Designing a nanobody against V-type ATP synthase subunit F

Target, V-type ATP synthase subunit F from Mycoplasmatota: MNNKMDIVAIGTNDTVLLFSAVGCVPIIKESLAEVEKTIFQLAKKSKIIFIDEELYEKIPETIETYQSSLFPMIIPVPMKEDGIGVGLKKVQKNVEKAIGINIF

Starting nanobody binder, numbered sequentially along its chain: DVQLVESGGGLVQPGGSLRLSCAASGDISSILVMGWYRQAPGKQRELVATITRSGGTYYADSVKGRFTISRDNAKNTVYLQMNSLRPEDTAVYYCNAFRVDEDYESYHYWGQGTLVTVSS

The predicted pose of the binder on its target:
Amino acid sequence: MNNKMDIVAIGTNDTVLLFSAVGCVPIIKESLAEVEKTIFQLAKKSKIIFIDEELYEKIPETIETYQSSLFPMIIPVPMKEDGIGVGLKKVQKNVEKAIGINIF
Amino acid sequence: DVQLVESGGGLVQPGGSLRLSCAASGDISSILVMGWYRQAPGKQRELVATITRSGGTYYADSVKGRFTISRDNAKNTVYLQMNSLRPEDTAVYYCNAFRVDEDYESYHYWGQGTLVTVSS
Repeated sequence: MNNKMDIVAIGTNDTVLLFSAVGCVPIIKESLAEVEKTIFQLAKKSKIIFIDEELYEKIPETIETYQSSLFPMIIPVPMKEDGIGVGLKKVQKNVEKAIGINIF
Repeated sequence: DVQLVESGGGLVQPGGSLRLSCAASGDISSILVMGWYRQAPGKQRELVATITRSGGTYYADSVKGRFTISRDNAKNTVYLQMNSLRPEDTAVYYCNAFRVDEDYESYHYWGQGTLVTVSS
């Protein structure tokens, strides 16, 4: 199992924990300020940051800061209960492409 | 550390049911997610079902509606109720527990597996 912070998933509640099943290190942060601080800290460690699409929409300046960088890629995914399956499949496909195998 | 022991596997006819159990022991207070994975011969290990510490669940499309994951916190045990079993469900089923430490290092713990064979 990958124990590096190459691929992370950021959300606001326990739903993000499900992303451990598709190769992400899940991170729960409850405020926008904490989310932005976490992205700043991860910028030098992570290659891909999946983030709750609702959070993504609320931090456009932070997203813009990293648009020109090769890493990290910040990718919005649905994490609401009615969209979580779509989010998990999107992440699984991106992780499998990045490493070339299913890691579970 | 965490130790996981699976039980409940066996031979069953198509359409039948089995209930798998996974008993967790050791440092279980830090576990965030538990789940079931399976691996058929010659195939990659695949996710079957997961349950978070708050009770949120997810199921692979191939088992949704037929399998149910549940947890008994008093017994530190996770169950997989498998109904309407099909030959393609034949696999070794592994229990998994997941945690993250304060440095965001991830840890997956695996049981030894329990064999489920679905055949006529």

All structures and effects on binding described here come from computation, not experiment.

Step 1. The starting binder, our first template, receives p.Tyr58Glu and p.Ser106Thr. Tyr58 in CDR2 packs against target Leu18, Gly85 and Leu88, while Ser106 in CDR3 grazes target Val25. The predicted result is a large loss of binding. No reliable complex emerges, plausibly because a charged carboxylate is a poor substitute for an aromatic ring among leucines.

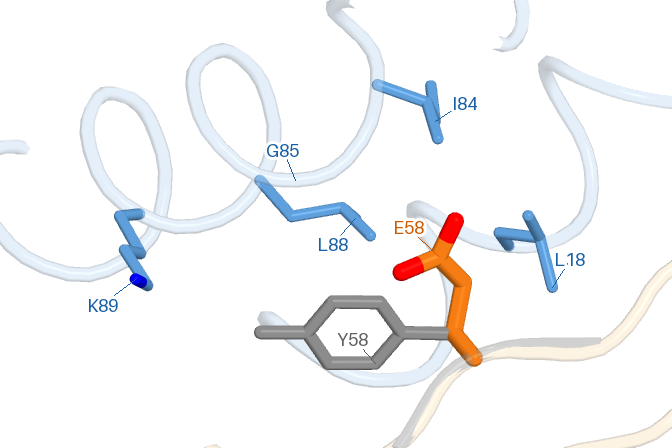
p.Tyr58Glu laid onto the template's pose near target Leu18, Gly85 and Leu88, with the old side chain gray, the new one orange and target residues blue. The close-ups each come from a single predicted structure, whose polar contacts are dashed; the discussion ignores those that don't recur across predictions.

Step 2. Next come p.Ser54Arg and p.Tyr104Pro. Binder Ser54 hydrogen-bonds to target Asp14, and binder Tyr104 lightly touches target Met5, Val25 and Lys29. When these mutations are introduced, the modelled complex is much weaker. Its geometry is uncertain, but proline may distort CDR3, since it restricts the backbone and lacks an amide hydrogen.

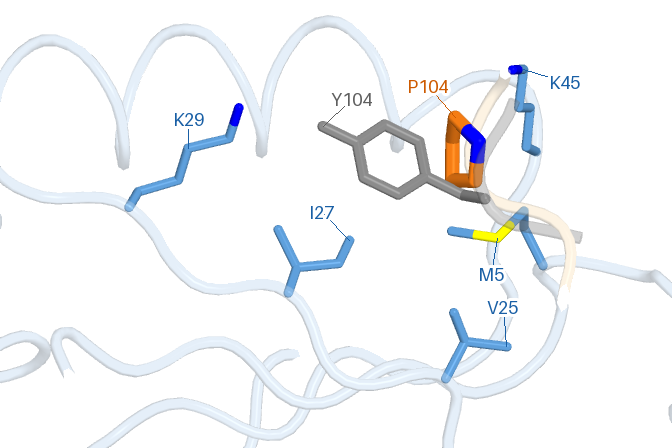
p.Tyr104Pro near target Met5, Val25 and Lys29.

Step 3. CDR2 takes p.Ser54Asn and p.Gly56Ser, replacing the serine bonded to target Asp14 and a glycine that skims target Leu18. Predicted binding is improved, and this variant becomes the template. Asn54 rests against Asp14 without the hydrogen bond, while Ser56 brushes target Thr15 and Leu18. These contacts do not readily explain the gain.

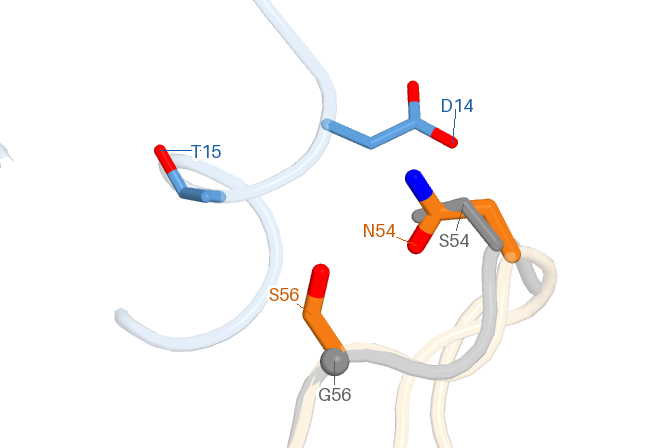
p.Ser54Asn and p.Gly56Ser beside target Asp14 and Thr15.

Step 4. The mutations are p.Asn54Arg and p.Glu105Gln. Binder Asn54 lies against target Asp14, and Glu105 in CDR3 forms a salt bridge with target Lys4. Computed binding comes out about equal to that of the template, which is kept. Arg54 still packs on Asp14, but neutral Gln105 only skims target Asn2 and Asn3. Binder Arg53 loses its salt bridge to Asp14, while binder Thr52 gains a hydrogen bond there, so gains and losses may cancel. Arginine's tolerance here points toward the proline as the problem in step 2.

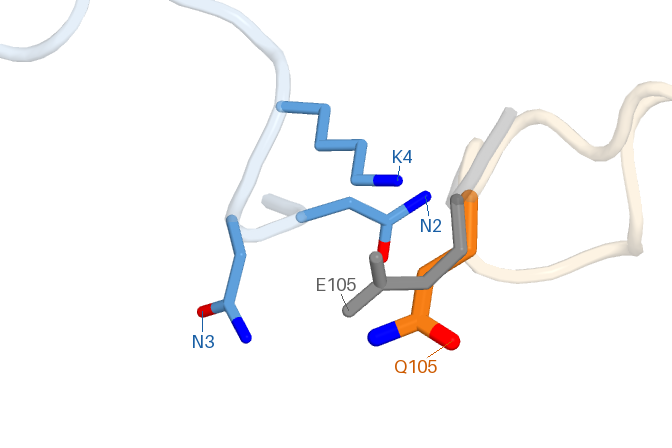
p.Glu105Gln near target Asn2, Asn3 and Lys4.

Step 5. Now consider p.Val33Ala and p.Phe98Leu. Val33 in CDR1 contacts target Leu17, and Phe98 in CDR3 lies against target Ser20 and Pro26. Judged against the template, the pair confers sharply diminished predicted binding. No dependable pose results. Alanine may be too short to cover Leu17, although the two mutations cannot be separated.

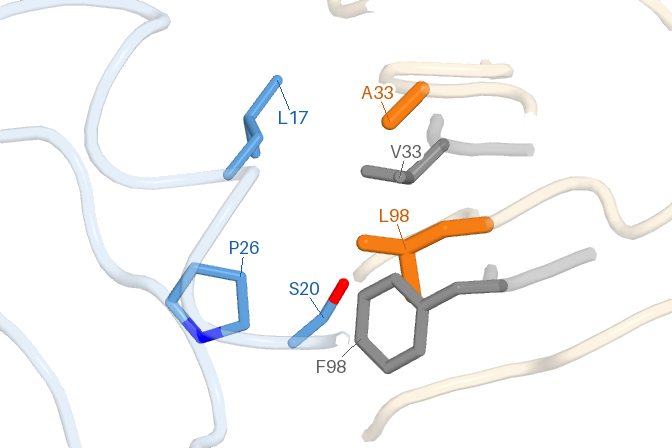
p.Phe98Leu and p.Val33Ala near target Leu17, Ser20 and Pro26.

Step 6. CDR2 receives p.Thr50Met and p.Asn54His. Thr50 only just reaches target Leu18 and Ala21, and Asn54 sits against target Asp14. This sequence is predicted to bind more tightly and becomes the template. Met50 packs on both Leu18 and Ala21, and binder Thr52, His54 and Ser56 all hydrogen-bond to Asp14. A flexible nonpolar chain on the helix and several donors around the carboxylate probably outweigh the losses, which include binder Arg53's salt bridge.

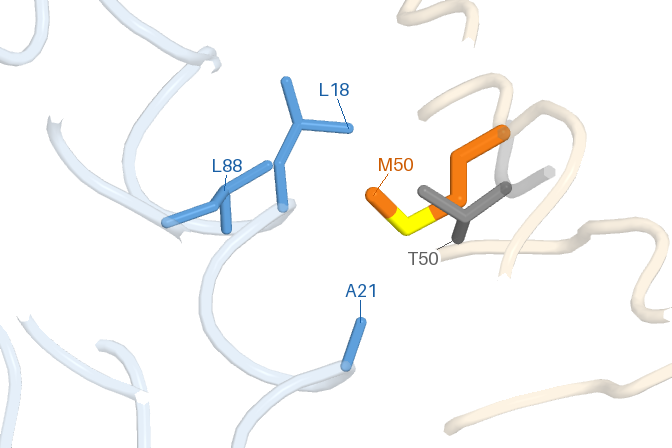
p.Thr50Met beside target Leu18, Ala21 and Leu88.

Step 7. This step pairs p.Leu32Ile with p.Asp103Arg. Leu32 in CDR1 packs against target Leu17, and Asp103 in CDR3 grazes target Lys4. Were the binder to take on both, the expected result would be a severe loss of binding. With no trustworthy pose, the cause is open: isoleucine branches closer to the backbone and may fit poorly, and arginine could repel Lys4.

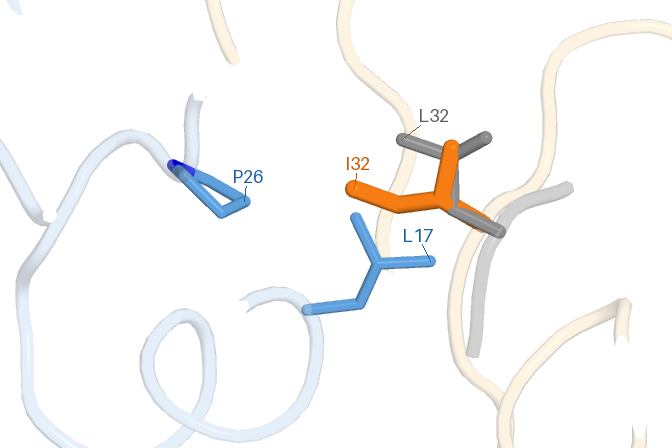
p.Leu32Ile near target Leu17 and Pro26.

Step 8. Two tryptophans enter through p.Met50Trp and p.Val100Trp. Binder Met50 covers target Leu18 and Ala21, while binder Val100 has slight contact with target Pro26. Once they are introduced, the computed complex is far weaker. It has no well-defined arrangement, perhaps because one or both large, rigid indole rings cannot be accommodated.

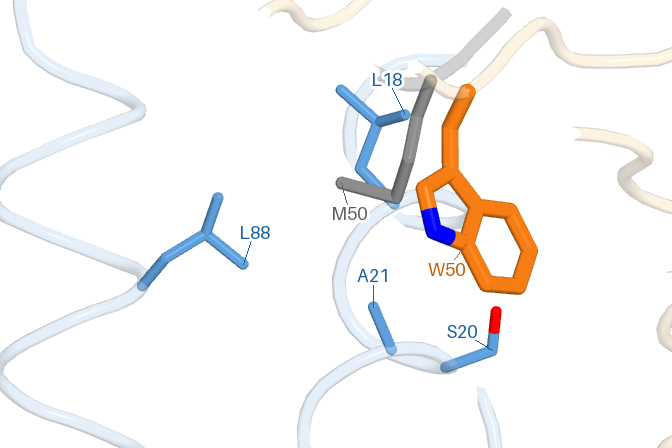
p.Met50Trp near target Leu18, Ala21 and Leu88.

Step 9. CDR3 takes p.Phe98Trp and p.Tyr104Ser. Phe98 rests on target Ser20 and Pro26, and Tyr104 now packs against target Met5. Predicted binding under these mutations is badly impaired, leaving no credible pose. Tryptophan could crowd the surface near Ser20, while serine offers Met5 little nonpolar area.

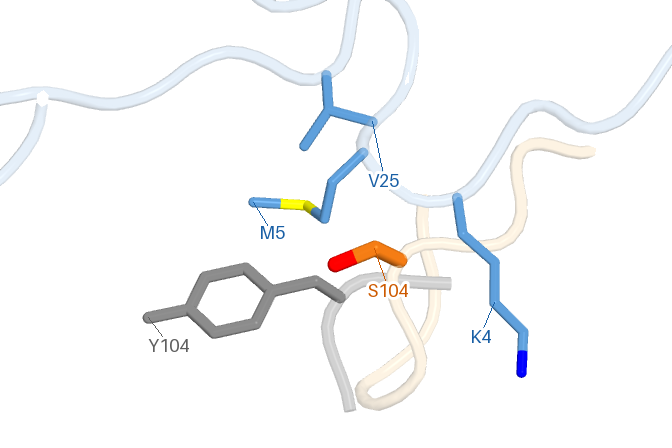
p.Tyr104Ser near target Lys4, Met5 and Val25.

Step 10. The next pair, p.Leu32Pro and p.Tyr104Asn, replaces the binder residues lying against target Leu17 and Met5, respectively. Modelled binding comes out much weaker than for the template. The binder cannot be placed reliably. Proline may reshape CDR1, and a small polar amide is unlikely to match tyrosine's packing.

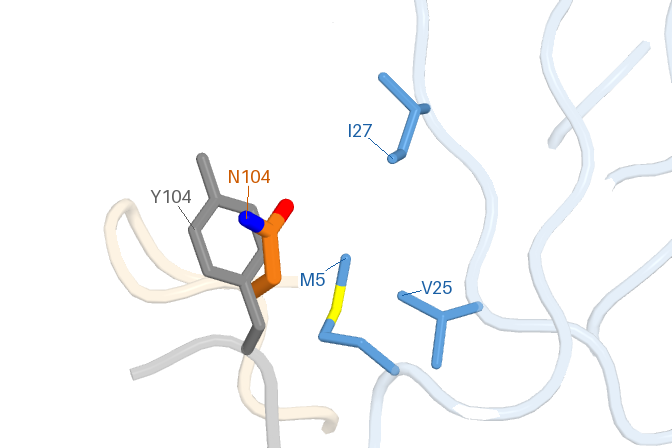
p.Tyr104Asn near target Met5, Val25 and Ile27.

Step 11. In CDR2, p.Thr52Asn and p.Ser56Lys replace two hydroxyl residues that hydrogen-bond to target Asp14. Thr52 also packs against target Leu17 and Leu18. Relative to the template, they confer greatly reduced predicted binding, with no convincing pose. Both new side chains can donate hydrogen bonds, and lysine complements the charge, so reach and shape probably matter here too.

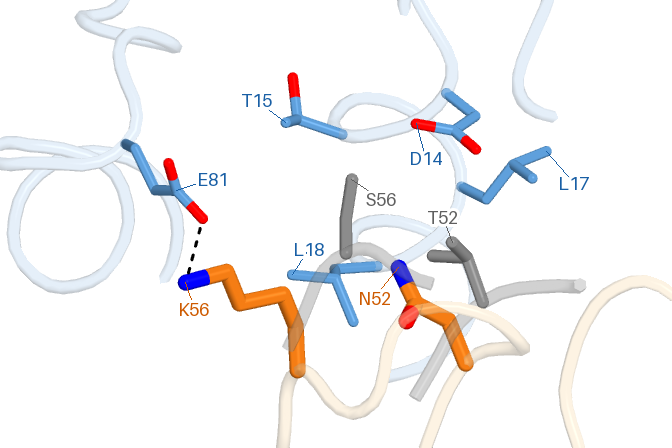
p.Thr52Asn and p.Ser56Lys near target Asp14, Leu17 and Leu18.

Step 12. Here the mutations are p.Leu32Phe, at the binder's contact with target Leu17, and p.Phe98Tyr, at its contact with target Ser20 and Pro26. The resulting sequence is expected to bind far more loosely. No pose can be trusted, but both mutations add bulk in the same region and may overfill it.

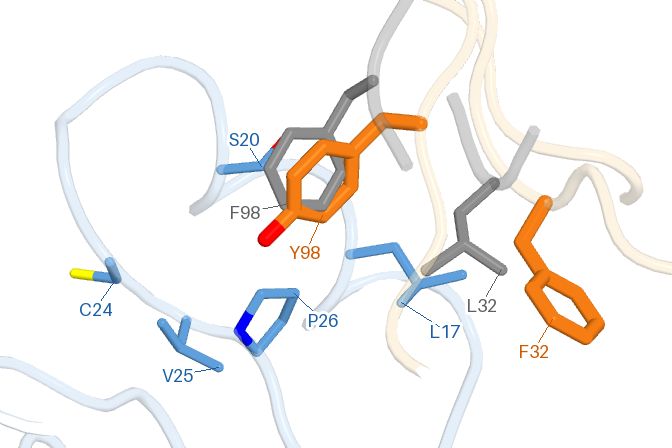
p.Phe98Tyr and p.Leu32Phe near target Leu17, Ser20 and Pro26.

Step 13. The binder receives p.Tyr58Lys and p.Glu105His. Tyr58 lies on target Leu18, Gly85 and Leu88, and Glu105 packs against target Lys4. The predicted result is a steep loss of binding, without a reliable complex. As in step 1, a charge may be unwelcome on the leucine patch, and histidine also gives up a negative charge near Lys4.

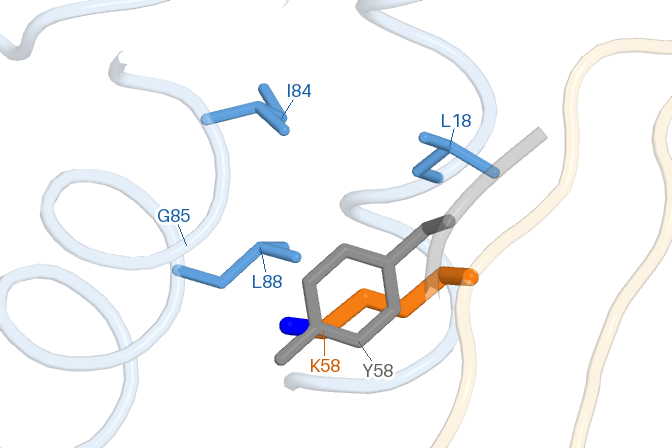
p.Tyr58Lys near target Leu18, Gly85 and Leu88.

Step 14. Next are p.Gly55Ile and p.Ser106Phe, at small binder residues that graze target Asp14 and Val25, respectively. When they are introduced, the modelled complex is much weaker and its pose is unresolved. Glycine may allow a CDR2 turn that isoleucine resists, or phenylalanine may lack room.

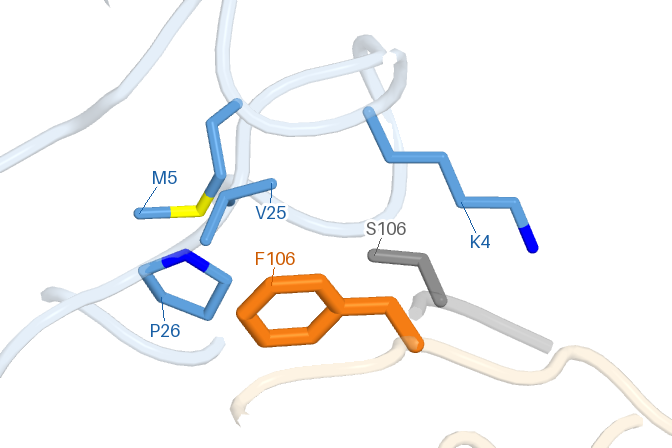
p.Ser106Phe near target Lys4, Met5 and Val25.

Step 15. This step combines p.Ser56Gly and p.Tyr104Asp. Binder Ser56 hydrogen-bonds to target Asp14, and binder Tyr104 contacts target Met5. Computed binding is severely impaired, and no firm pose emerges. Glycine has no hydroxyl to offer Asp14, and aspartate is a poor partner for methionine, so either could contribute.

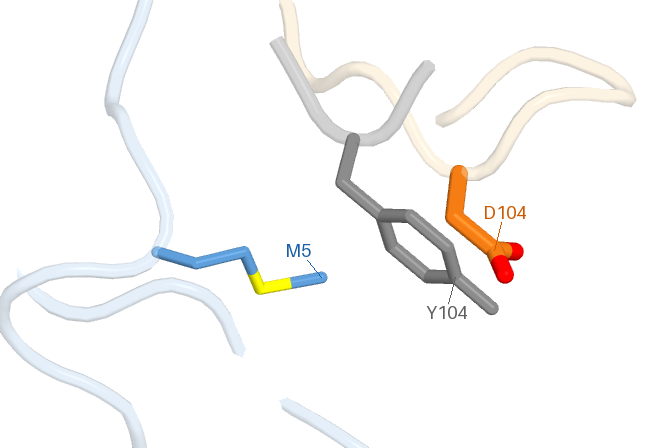
p.Tyr104Asp near target Met5.

Step 16. The mutations are p.Met50Phe, where the binder meets target Leu18 and Ala21, and p.Phe98Asn, where it meets target Ser20 and Pro26. Predicted binding comes out about level with the template, which stays. Phe50 retains only Ala21, and Asn98 only Ser20. Binder Leu32 shifts from target Leu17 to Pro26, and framework Tyr37 gains a hydrogen bond to the backbone of Ala21. Such adjustments may compensate, and the ring at position 98 appears dispensable.

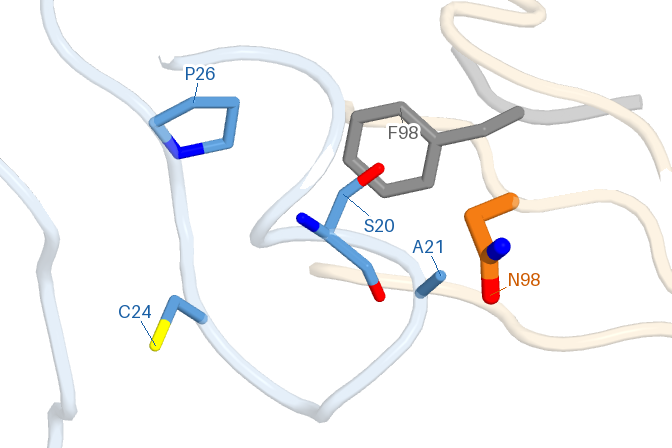
p.Phe98Asn near target Ser20, Ala21 and Pro26.

Step 17. Two binder side chains shrink with p.Tyr58Gly and p.Glu105Asp. Tyr58 covers target Leu18, Gly85 and Leu88, while Glu105 contacts target Lys4. Against the template, the pair confers markedly diminished predicted binding and no dependable pose. Aspartate keeps the charge, whereas glycine removes all side-chain packing, making it the likelier cause.

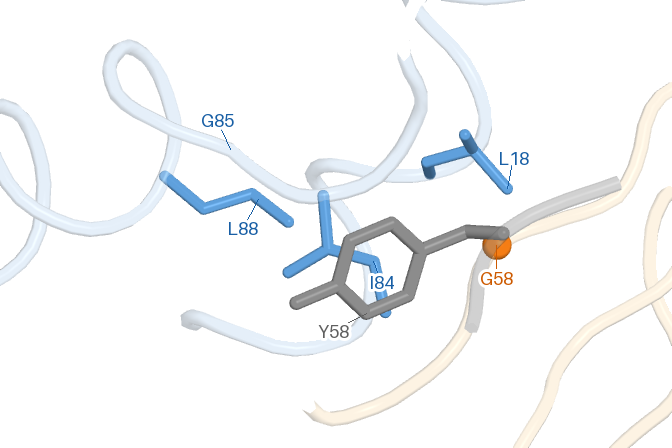
p.Tyr58Gly near target Leu18, Gly85 and Leu88.

Step 18. Now p.Glu105Asp is paired with p.Phe98Ala, at the binder's contacts with target Lys4 and with target Ser20 and Pro26, respectively. This sequence is predicted to bind more tightly and becomes the template. Asp105 forms a salt bridge with Lys4, hydrogen-bonds to the backbone of target Asn3 and packs on target Asn2. Ala98 sits against Ser20 and Ala21 of the target, while binder Leu32 leaves target Leu17 for Ser20 and Pro26. Smaller side chains may let the surfaces settle closer, though neither mutation can be credited alone.

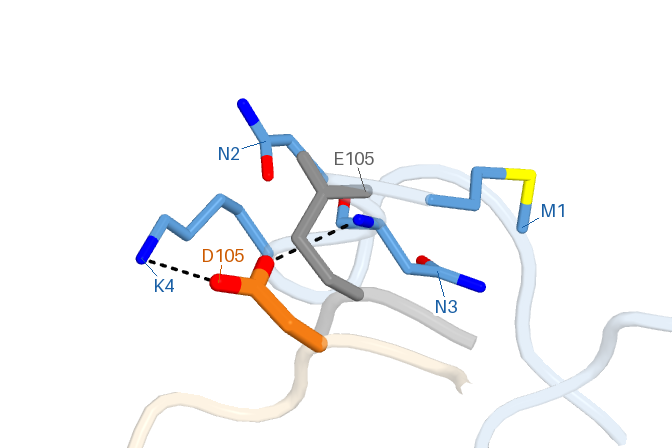
p.Glu105Asp near target Asn2, Asn3 and Lys4, with the old binder laid onto the new pose.

Step 19. CDR2 takes p.Ser56Gly and p.Tyr58Gly. Ser56 bonds to target Asp14, and Tyr58 now packs against target Ile84, Gly85 and Leu88. Were both adopted, the expected result would be a large loss of binding. No reliable pose remains, probably because a polar contact and a hydrophobic one vanish together.

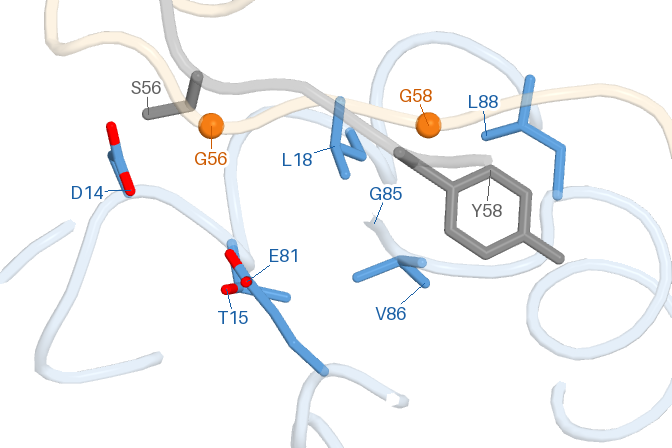
p.Tyr58Gly and p.Ser56Gly near target Asp14, Gly85 and Leu88.

The best design is the template from step 18, carrying p.Thr50Met, p.Ser54His, p.Gly56Ser, p.Phe98Ala and p.Glu105Asp. Its modelled interface is confident, and its predicted binding is far stronger than at the start.

Final binder: DVQLVESGGGLVQPGGSLRLSCAASGDISSILVMGWYRQAPGKQRELVAMITRHGSTYYADSVKGRFTISRDNAKNTVYLQMNSLRPEDTAVYYCNAARVDEDYDSYHYWGQGTLVTVSS

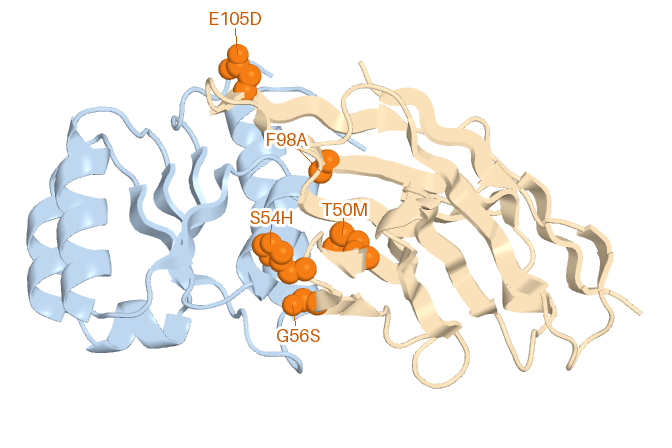
The final complex, with the target pale blue, the binder pale orange and side chains that differ from the start as orange spheres.

For this target, the predictions favor hydrogen-bond donors around its Asp14, supplied by binder Thr52, His54 and Ser56. They favor nonpolar cover for its helical Leu17, Leu18, Ala21, Ile84 and Leu88, through binder Val33, a flexible Met50 and an aromatic Tyr58. Near target Ser20, a small residue at binder position 98 works alongside Leu32. At the target's N-terminus, binder Tyr104 packs on Met5 and Val25, a short acidic Asp105 pairs with Lys4, and Ser106 makes a backbone hydrogen bond with Met1. Framework Tyr37 and Trp110 cover target Phe104.

Because mutations come in pairs, individual blame remains an inference. Still, the predictions argue against charge or glycine at binder position 58, replacing Leu32 or Tyr104, removing the hydroxyls at 52 and 56, tryptophan at 50, and anything larger than phenylalanine at 98.